Side-chain substitutions in a minibinder for a CheW-like domain-containing protein

The target is a CheW-like domain-containing protein from a Gammaproteobacteria bacterium.

Target sequence: MNNQSENWLNPEDALSRFATPQLDAFDNDTSLHTEETQLYGFSIGHIGFLIAQNTFSEIVKNVSIYPVPNTKNWMRGLINLRGNLVPVYDLSLLLGYSKEKTRDTNLLILGKDSISVGILINRLPKHCNIAEWDIISDIPEHLSSLEAYVIKAYSSDEKIWLELNHSEYFKSIKEQIAL

Starting binder sequence: SEEDLSAELLRIFLQQMSPSERYIFLLALRRDGFPVPPIPGFDEEEILAFNEDNEEDREAFREFMRERR

Predicted complex (target, then binder):
């Protein structure tokens, strides 16, 4: 069964496998033993973020976020994603940018199941070919809170891109969630 | 370990809450069908025994509702 997922064509085909991924899941695992030069990235303000190698990701829309009292404004709340309780963060506010509230909410989920986190984004992630990007070591001072969790930083398109260890970063800030 | 981020986060949230806030929060999660795992350090049944006729509990409930939009 050759499944083009149903979203690609005629409905009747298809289904013997779980439809991939037209599903808007993003999986950067394209090679087992070589450094990958093809990653998905997303933007927060003027900063790009690359989704690290081997990180499962997906986009979720139209989900209700349950707010949590006595937490920072960048702790947007919790969602129930397929039976898992997933925290949702506003990374733009976390980094000190202005609140942006009228955009359609795209929710980027990083990781799977009980270790997932959600990040609010405005534009969908895009595919990035980082092979020709310049590796940099200087990270803007207003992003110093991320520095310990940056795997690599790049410059491209007059923009800084950070490959972030999101797991460790969001673990590190959970003690700051409380007001 | 990091296997159950939910329980760990819920513990942090509950630690920052008054008894009435804990009641409101857990009740709302249950009513919306959120999966609430056992949370170390907290007895869910005790939290849900919040007495709405208690004046202190009622005042905390009003404050919680005022802060949420």
């Amino acid at each position: 069964m050759n499944n083009q997922s149903e979203n690609w064509l005629n409905p009747e085909d298809a289904l013997s496998r779980f439809a991939t991924p037209q599903l808007d899941a993003f999986d950067n695992d394209t090679s087992l033993h070589t450094e990958e030069t093809q990653l998905y990235g997303f933007s927060i303000g003027h900063i790009g973020f690359l989704i690290a190698q081997n990180t499962f990701s997906e986009i979720v829309k139209n989900v209700s976020i349950y707010p949590v009292p006595n937490t920072k404004n960048w702790m947007r709340g919790l969602i129930n994603l397929r039976g898992n309780l997933v925290p949702v963060y506003d990374l733009s506010l976390l980094l000190g940018y202005s609140k942006e509230k009228t955009r359609d909410t795209n929710l980027l989920i990083l990781g799977k199941d009980s270790i997932s986190v959600g990040i609010l984004i405005n534009r969908l992630p895009k595919h990035c070919n980082i092979a020709e990007w310049d590796i940099i070591s200087d990270i803007p001072e207003h992003l110093s809170s991320l520095e310990a969790y940056v795997i690599k930083a790049y410059s491209s398109d007059e923009k800084i891109w950070l490959e972030l260890n999101h797991s460790e970063y969001f673990k590190s800030i959970k003690e700051q969630i409380a007001l | 370990s990091e296997e159950d981020l939910s329980a760990e986060l819920l513990r942090i949230f509950l630690q920052q809450m008054s008894p009435s806030e804990r009641y409101i929060f857990l009740l709302a999660l249950r009513r919306d069908g959120f999966p609430v795992p056992p949370i170390p350090g907290f007895d869910e049944e005790e939290i849900l025994a919040f007495n709405e006729d208690n004046e202190e509990d009622r005042e905390a409930f009003r404050e919680f509702m005022r802060e949420r939009r």

Every structure and outcome here is a computed prediction, not a laboratory measurement.

1. The first mutant introduces p.Phe13Met and p.Phe34Tyr into the starting binder; predicted affinity falls sharply relative to the template, meaning the best design so far. Binder Phe13, in helix 1, ordinarily packs against target Val68, Thr71, Met75, Leu78 and Ile177, while binder Phe34, in a loop, meets target Tyr66, Leu78, Ile79, Asn80 and Leu85. The mutant cannot be placed reliably. Losing one ring or adding a hydroxyl to the other could disturb these largely nonpolar patches.

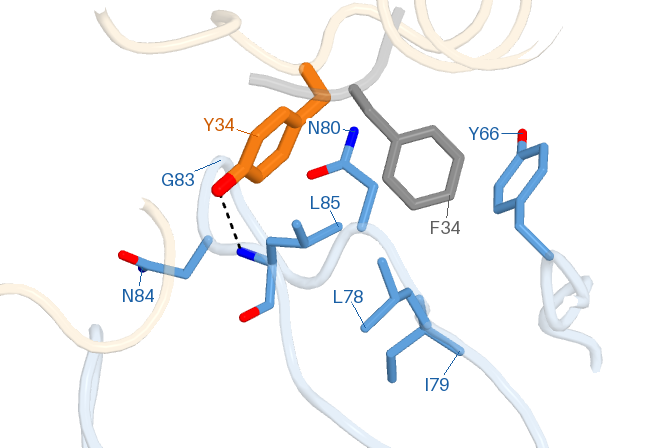
Binder p.Phe34Tyr, with the old side chain gray, the new one orange, and target residues including Tyr66, Leu78 and Leu85 blue. Dashes in these pictures mark polar contacts in a single prediction; the discussion ignores those that don't recur across predictions.

2. With p.Ser6Asn on the binder, predicted binding is about level with the template, which is retained. Serine in this helix 1 position only grazes target Leu85, and asparagine only grazes target Leu85 and Ser114. Binder Phe25 loses contact with target Val68, but exchanging small polar residues at the margin appears to matter little overall.

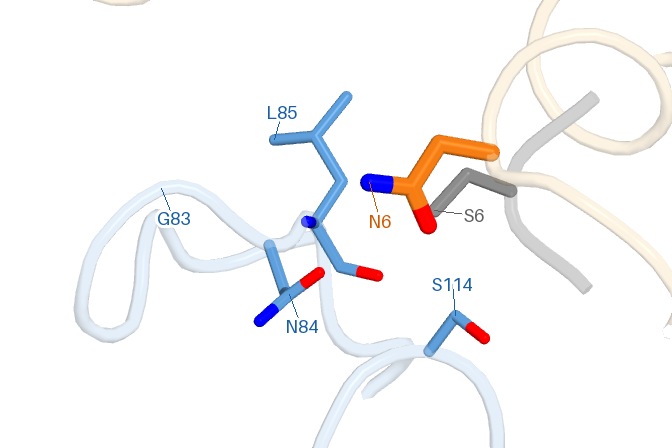
Binder p.Ser6Asn beside target Gly83, Asn84, Leu85 and Ser114.

3. For p.Glu8Arg with p.Glu21Ala, the computed verdict is a large loss. In the template, binder Glu8 forms a salt bridge with target Lys174, and binder Glu21, in helix 2, hydrogen-bonds to target Asn70. No dependable complex emerges for the mutant. Arginine would bring positive charge toward a lysine, and alanine has no side-chain hydrogen-bonding group, so either substitution may be responsible.

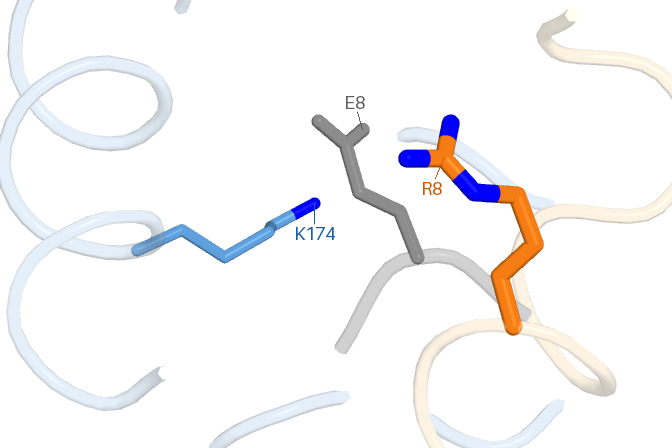
Binder p.Glu8Arg beside target Lys174.

4. This mutant carries p.Leu9Ile; predicted affinity decreases relative to the template. Binder Leu9 rests against target Pro87, whereas the isoleucine mutant's placement is uncertain. The two residues are equal in size, but isoleucine branches nearer the backbone, which may suit both helix 1 and the local target surface less well.

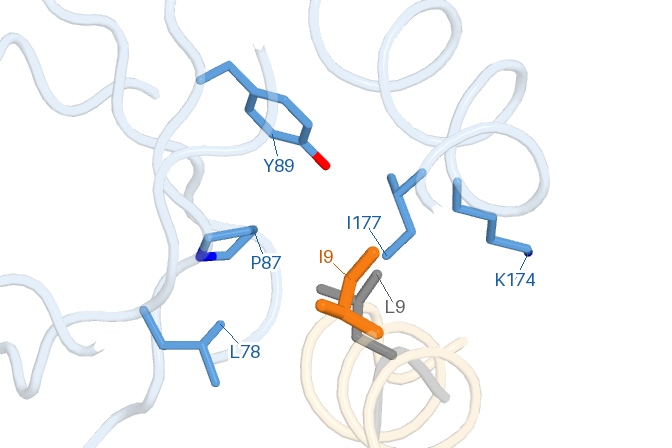
Binder p.Leu9Ile among target Leu78, Pro87, Tyr89, Lys174 and Ile177.

5. With p.Phe13Thr and p.Phe25Met on the binder, modelled binding is far below the template's. Binder Phe25 reaches from helix 2 to target Tyr66, Val68 and Leu78, sharing the latter pair with binder Phe13. The mutant has no trustworthy arrangement on the target. A short threonine and a flexible methionine probably cannot cover the surface that the rings occupy together.

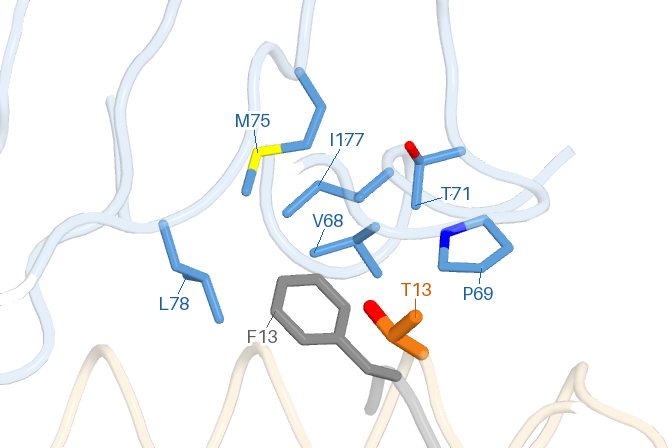
Binder p.Phe13Thr with target residues including Val68, Met75, Leu78 and Ile177.

6. For p.Gln16Leu with p.Phe25Ile, the predicted verdict is a loss. Binder Leu16 preserves glutamine's backbone hydrogen bond to target Asn70 and its contact with target Ala178, but binder Ile25 reaches only target Tyr66. The binder shifts, gaining some contacts while losing others, including the bond from its Glu21 to target Asn70. Reduced coverage at position 25 is a plausible cause, although position 16 may contribute.

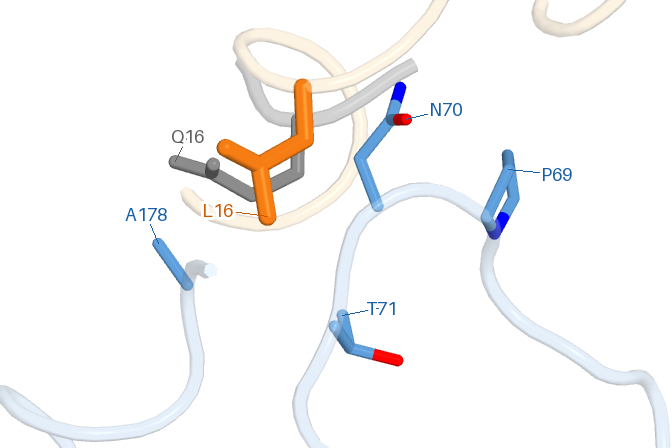
Binder p.Gln16Leu near target Pro69, Asn70, Thr71 and Ala178, with the old binder superimposed on the new pose.

7. This mutant carries p.Leu5Phe; predicted affinity increases relative to the template. Binder Leu5, early in helix 1, scarcely reaches target Ser114 and Ile115, whereas phenylalanine packs against target Pro87 and Lys171. The larger ring probably fills unused space, since both proline and the hydrocarbon stem of lysine offer nonpolar surface. Binder Ile12 also meets target Glu175, although binder Glu8 now lies near that same negative charge. The mutant becomes the template.

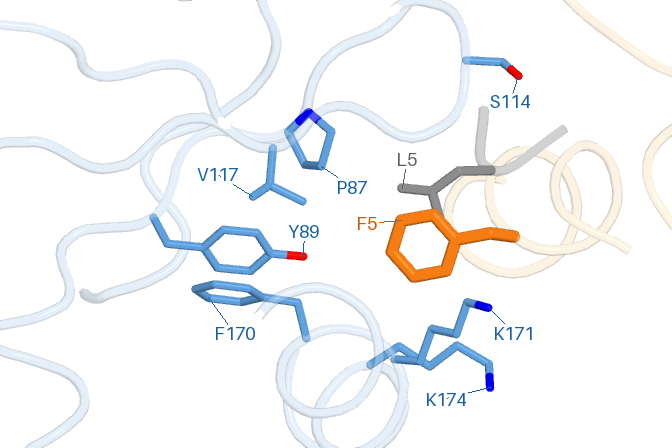
Binder p.Leu5Phe with target residues including Pro87, Phe170, Lys171 and Lys174.

8. With p.Gln16Met on the binder, computed binding is sharply down against the template. Methionine keeps the backbone hydrogen bond to target Asn70 and the contact with target Ala178, and even adds target Thr71. Earlier in helix 1, however, binder Glu8 stops packing against target Lys174, and binder Arg11 loses a salt bridge to target Glu175. These distant losses may outweigh the local gain, though they do not clearly account for so large a drop.

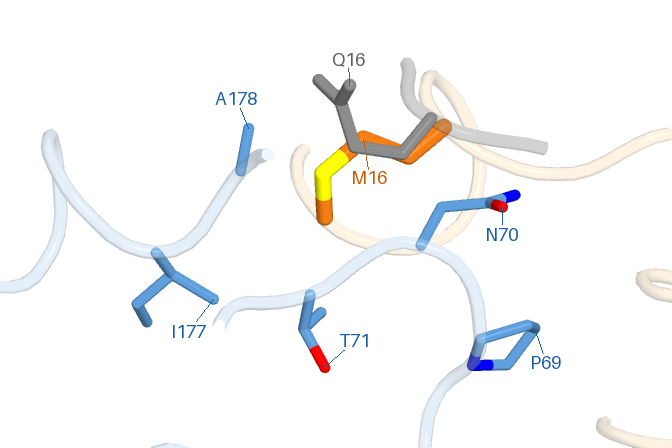
Binder p.Gln16Met near target Pro69, Asn70, Thr71, Ile177 and Ala178.

9. For p.Leu10Pro with p.Phe13Ile, the modelled verdict is a large loss. Binder Leu10 normally lies against target Leu85, one helical turn from binder Phe13, and the mutant finds no convincing position. Proline lacks the amide hydrogen that a helix needs and may distort helix 1, while isoleucine is unlikely to span the patch that phenylalanine covers.

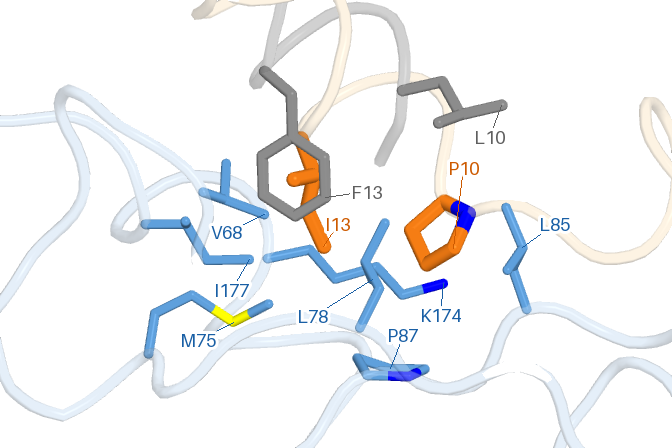
Binder p.Leu10Pro and p.Phe13Ile with target residues including Val68, Leu78, Leu85 and Ile177.

10. This mutant carries p.Phe5Met and p.Leu29Phe; predicted affinity decreases relative to the template. Binder Met5 merely brushes target Lys171 and Lys174, giving up the ring's packing. In helix 2, binder Phe29 settles against target Leu78 and Leu85, where leucine hardly reached Leu78, but binder Phe34 loses its own contact with that residue. The new ring may therefore compete for surface already in use.

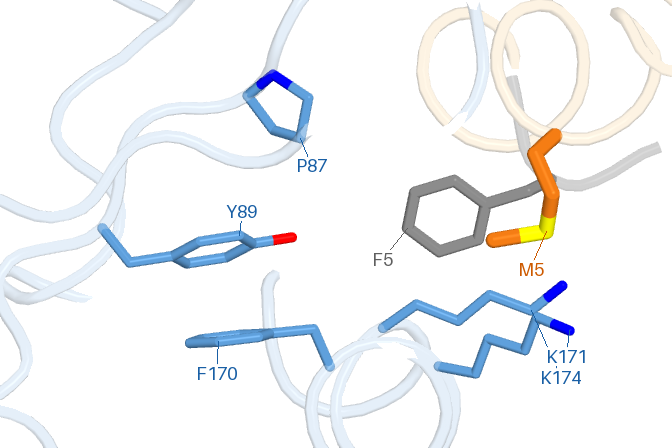
Binder p.Phe5Met among target Pro87, Tyr89, Phe170, Lys171 and Lys174.

11. With p.Phe5Thr and p.Leu10Ser on the binder, expected binding is far below the template's. Both substitutions put small hydroxyl-bearing residues in place of hydrophobic ones, binder Phe5 having covered target Pro87 and Lys171, and binder Leu10 target Leu85. The new complex is too uncertain to interpret, but helix 1 presumably loses much of its nonpolar grip.

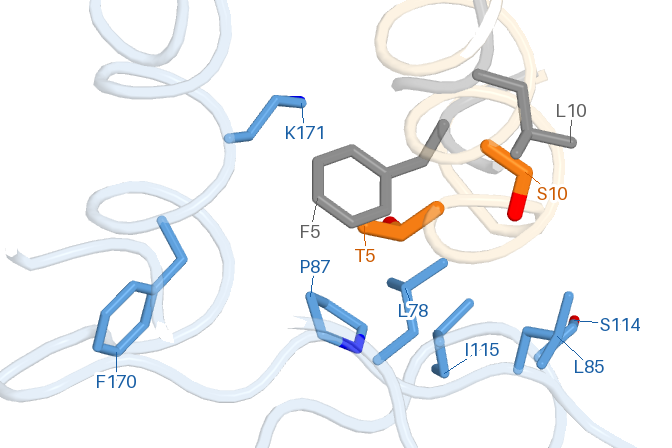
Binder p.Phe5Thr and p.Leu10Ser with target residues including Leu85, Pro87 and Lys171.

12. For p.Asp32Lys with p.Arg68Asn, the predicted verdict is a gain. Binder Asp32, at the end of helix 2, makes a backbone hydrogen bond to target Asn80; lysine instead packs against target Tyr66, whose ring may suit a long, positively charged side chain. Binder Phe5 also gains target Phe170. Binder position 68, in helix 4, has no stable target contact before or after, which points toward the lysine without isolating it. Both substitutions enter the template.

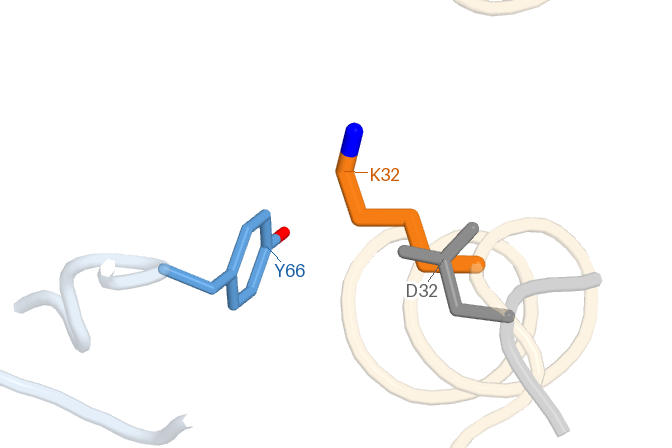
Binder p.Asp32Lys beside target Tyr66.

13. This mutant carries p.Ser6Asn and p.Leu9Ile; predicted affinity decreases greatly relative to the template. Binder Asn6 retains the hydrogen bond that serine now makes to the backbone of target Leu85, adds one to that of target Ser114, and moves its packing from the former to the latter. Binder Ile9 keeps target Pro87 and adds Ile177, while binder Pro35 loses target Leu85. These contacts explain the decline poorly, but its direction agrees with p.Leu9Ile alone.

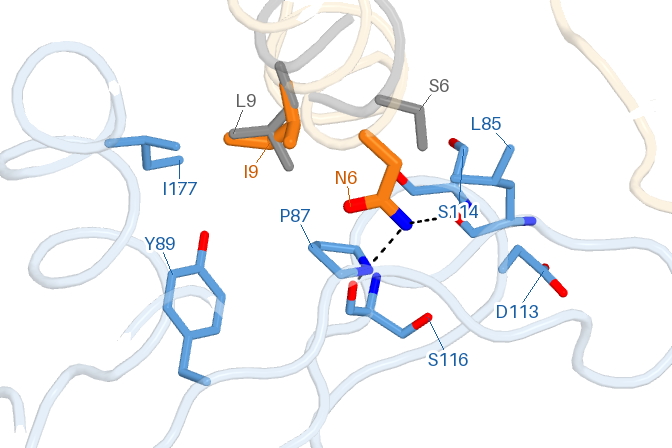
Binder p.Ser6Asn and p.Leu9Ile with target residues including Leu85, Pro87, Ser114 and Ile177.

14. With p.Ser6Asn and p.Glu21Gln on the binder, modelled binding is up against the template. Both preserve existing interactions: binder Asn6 packs against target Leu85 and bonds to its backbone, and binder Gln21 bonds to target Asn70, a link that evidently needs no charge. Elsewhere, binder Glu2 gains a backbone-to-backbone hydrogen bond with target Ser114, and binder Phe5 reaches target Ile115. Closer seating of the start of helix 1 may explain the gain, which cannot be assigned to either substitution alone. Both are carried forward.

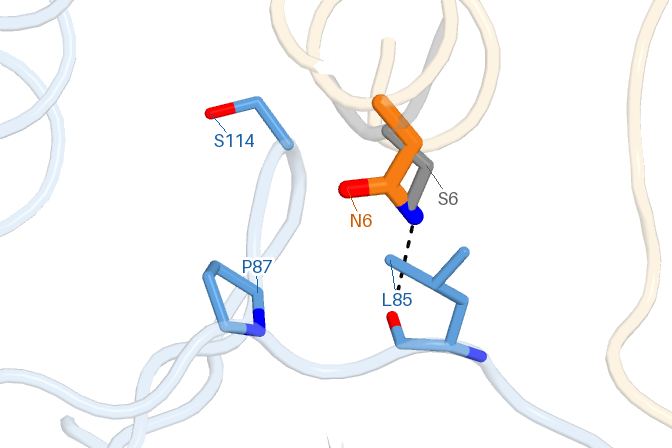
Binder p.Ser6Asn beside target Leu85, Pro87 and Ser114.

15. For p.Phe25Tyr with p.Phe34Asp, the computed verdict is a large loss. In the template, binder Phe25 covers target Tyr66, Val68 and Leu78, and binder Phe34 covers target Leu78, Ile79, Asn80 and Leu85. The mutant yields no reliable binding geometry. Burying aspartate's charge among aliphatic residues is likely to be costly, and any effect of the tyrosine hydroxyl cannot be separated from it.

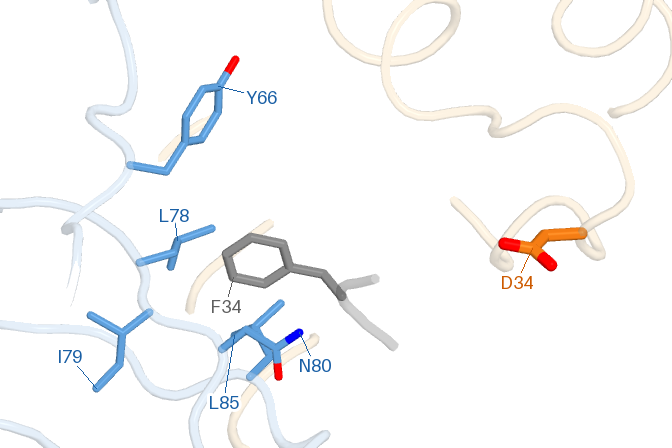
Binder p.Phe34Asp near target Tyr66, Leu78, Ile79, Asn80 and Leu85, with the mutant superimposed on the template's pose.

16. This mutant carries p.Phe25Met alone; predicted affinity falls steeply relative to the template. Methionine retains target Val68 but gives up target Tyr66 and Leu78. Farther away, binder Glu2 loses its bond to target Ser114, and binder Phe5 leaves target Ile115 and Phe170. Hydrophobicity alone seems insufficient here: the broad, rigid ring may help position the whole binder.

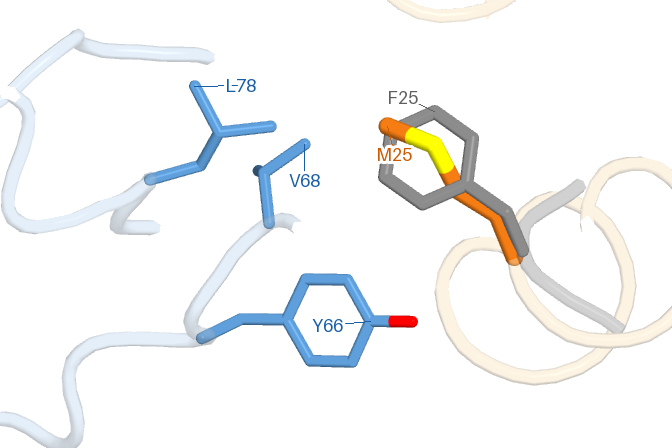
Binder p.Phe25Met beside target Tyr66, Val68 and Leu78.

17. With p.Phe13Gln on the binder, expected binding is sharply down against the template. Glutamine keeps target Val68 but loses target Thr71, Met75, Leu78 and Ile177. Contacts rearrange along helix 1, with binder Ile12 picking up target Ile177 and binder Phe5 losing target Phe170. This single substitution isolates the importance of position 13, where a polar amide is probably a poor match for the nonpolar pocket.

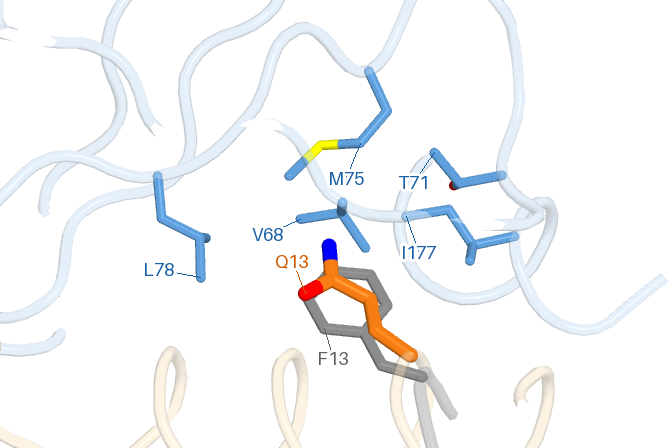
Binder p.Phe13Gln among target Val68, Thr71, Met75, Leu78 and Ile177.

18. For p.Phe13Leu with p.Pro35Asn, the predicted verdict is a large loss. Binder Leu13, although hydrophobic, likewise retains only target Val68. In the loop, binder Asn35 trades proline's packing against target Gly83, Asn84 and Leu85 for a backbone-to-backbone bond with that glycine, and binder Glu2 loses target Ser114 and Ile115. An underfilled pocket and a more flexible loop could both contribute.

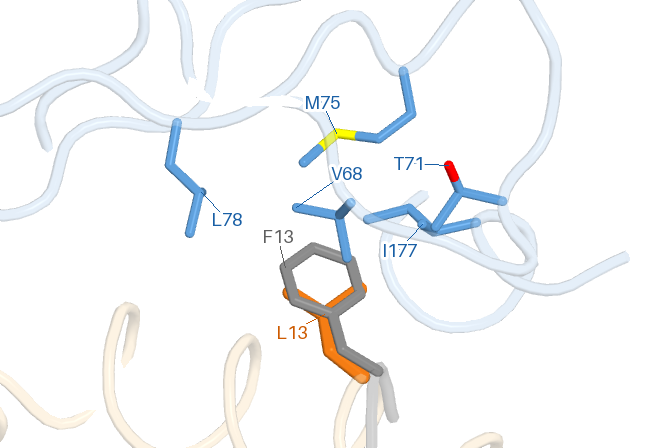
Binder p.Phe13Leu among target Val68, Thr71, Met75, Leu78 and Ile177.

The best design is mutant 14, which combines p.Leu5Phe, p.Ser6Asn, p.Glu21Gln, p.Asp32Lys and p.Arg68Asn. It is predicted to bind far better than the starting design, and its interface is modelled with confidence.

Final binder sequence: SEEDFNAELLRIFLQQMSPSQRYIFLLALRRKGFPVPPIPGFDEEEILAFNEDNEEDREAFREFMRENR

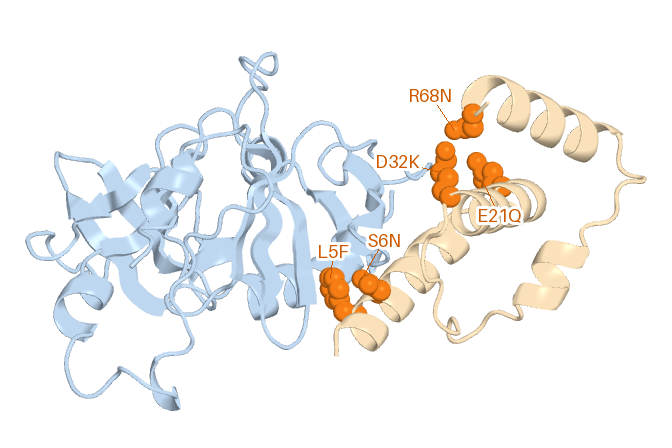
The final complex, with the target pale blue, the binder pale orange, and side chains that differ from the start shown as orange spheres.

Against this target, the predictions favor a binder that presents phenylalanine rings to the surface around target Leu78. Binder Phe13 and Phe25 have the clearest support, because single substitutions at each are very costly. Binder Phe34 lies on the same patch, although it is altered only in pairs. Phenylalanine at binder position 5 extends the interface toward target Ile115, Phe170 and Lys171. Between these anchors, leucine is preferred to isoleucine at binder position 9, and binder Leu10 and Pro35 cover target Leu85.

Around this core, the predictions favor glutamine at binder position 16 and the pairing of binder Asn6 and Gln21, which hydrogen-bond to target Leu85 and Asn70 respectively. They also favor binder Lys32 beside target Tyr66, as tested together with binder Asn68. They disfavor smaller or more polar replacements for the rings and methionine at binder position 16. On the weaker evidence of paired substitutions, they also argue against proline within helix 1 and positive charge facing target Lys174.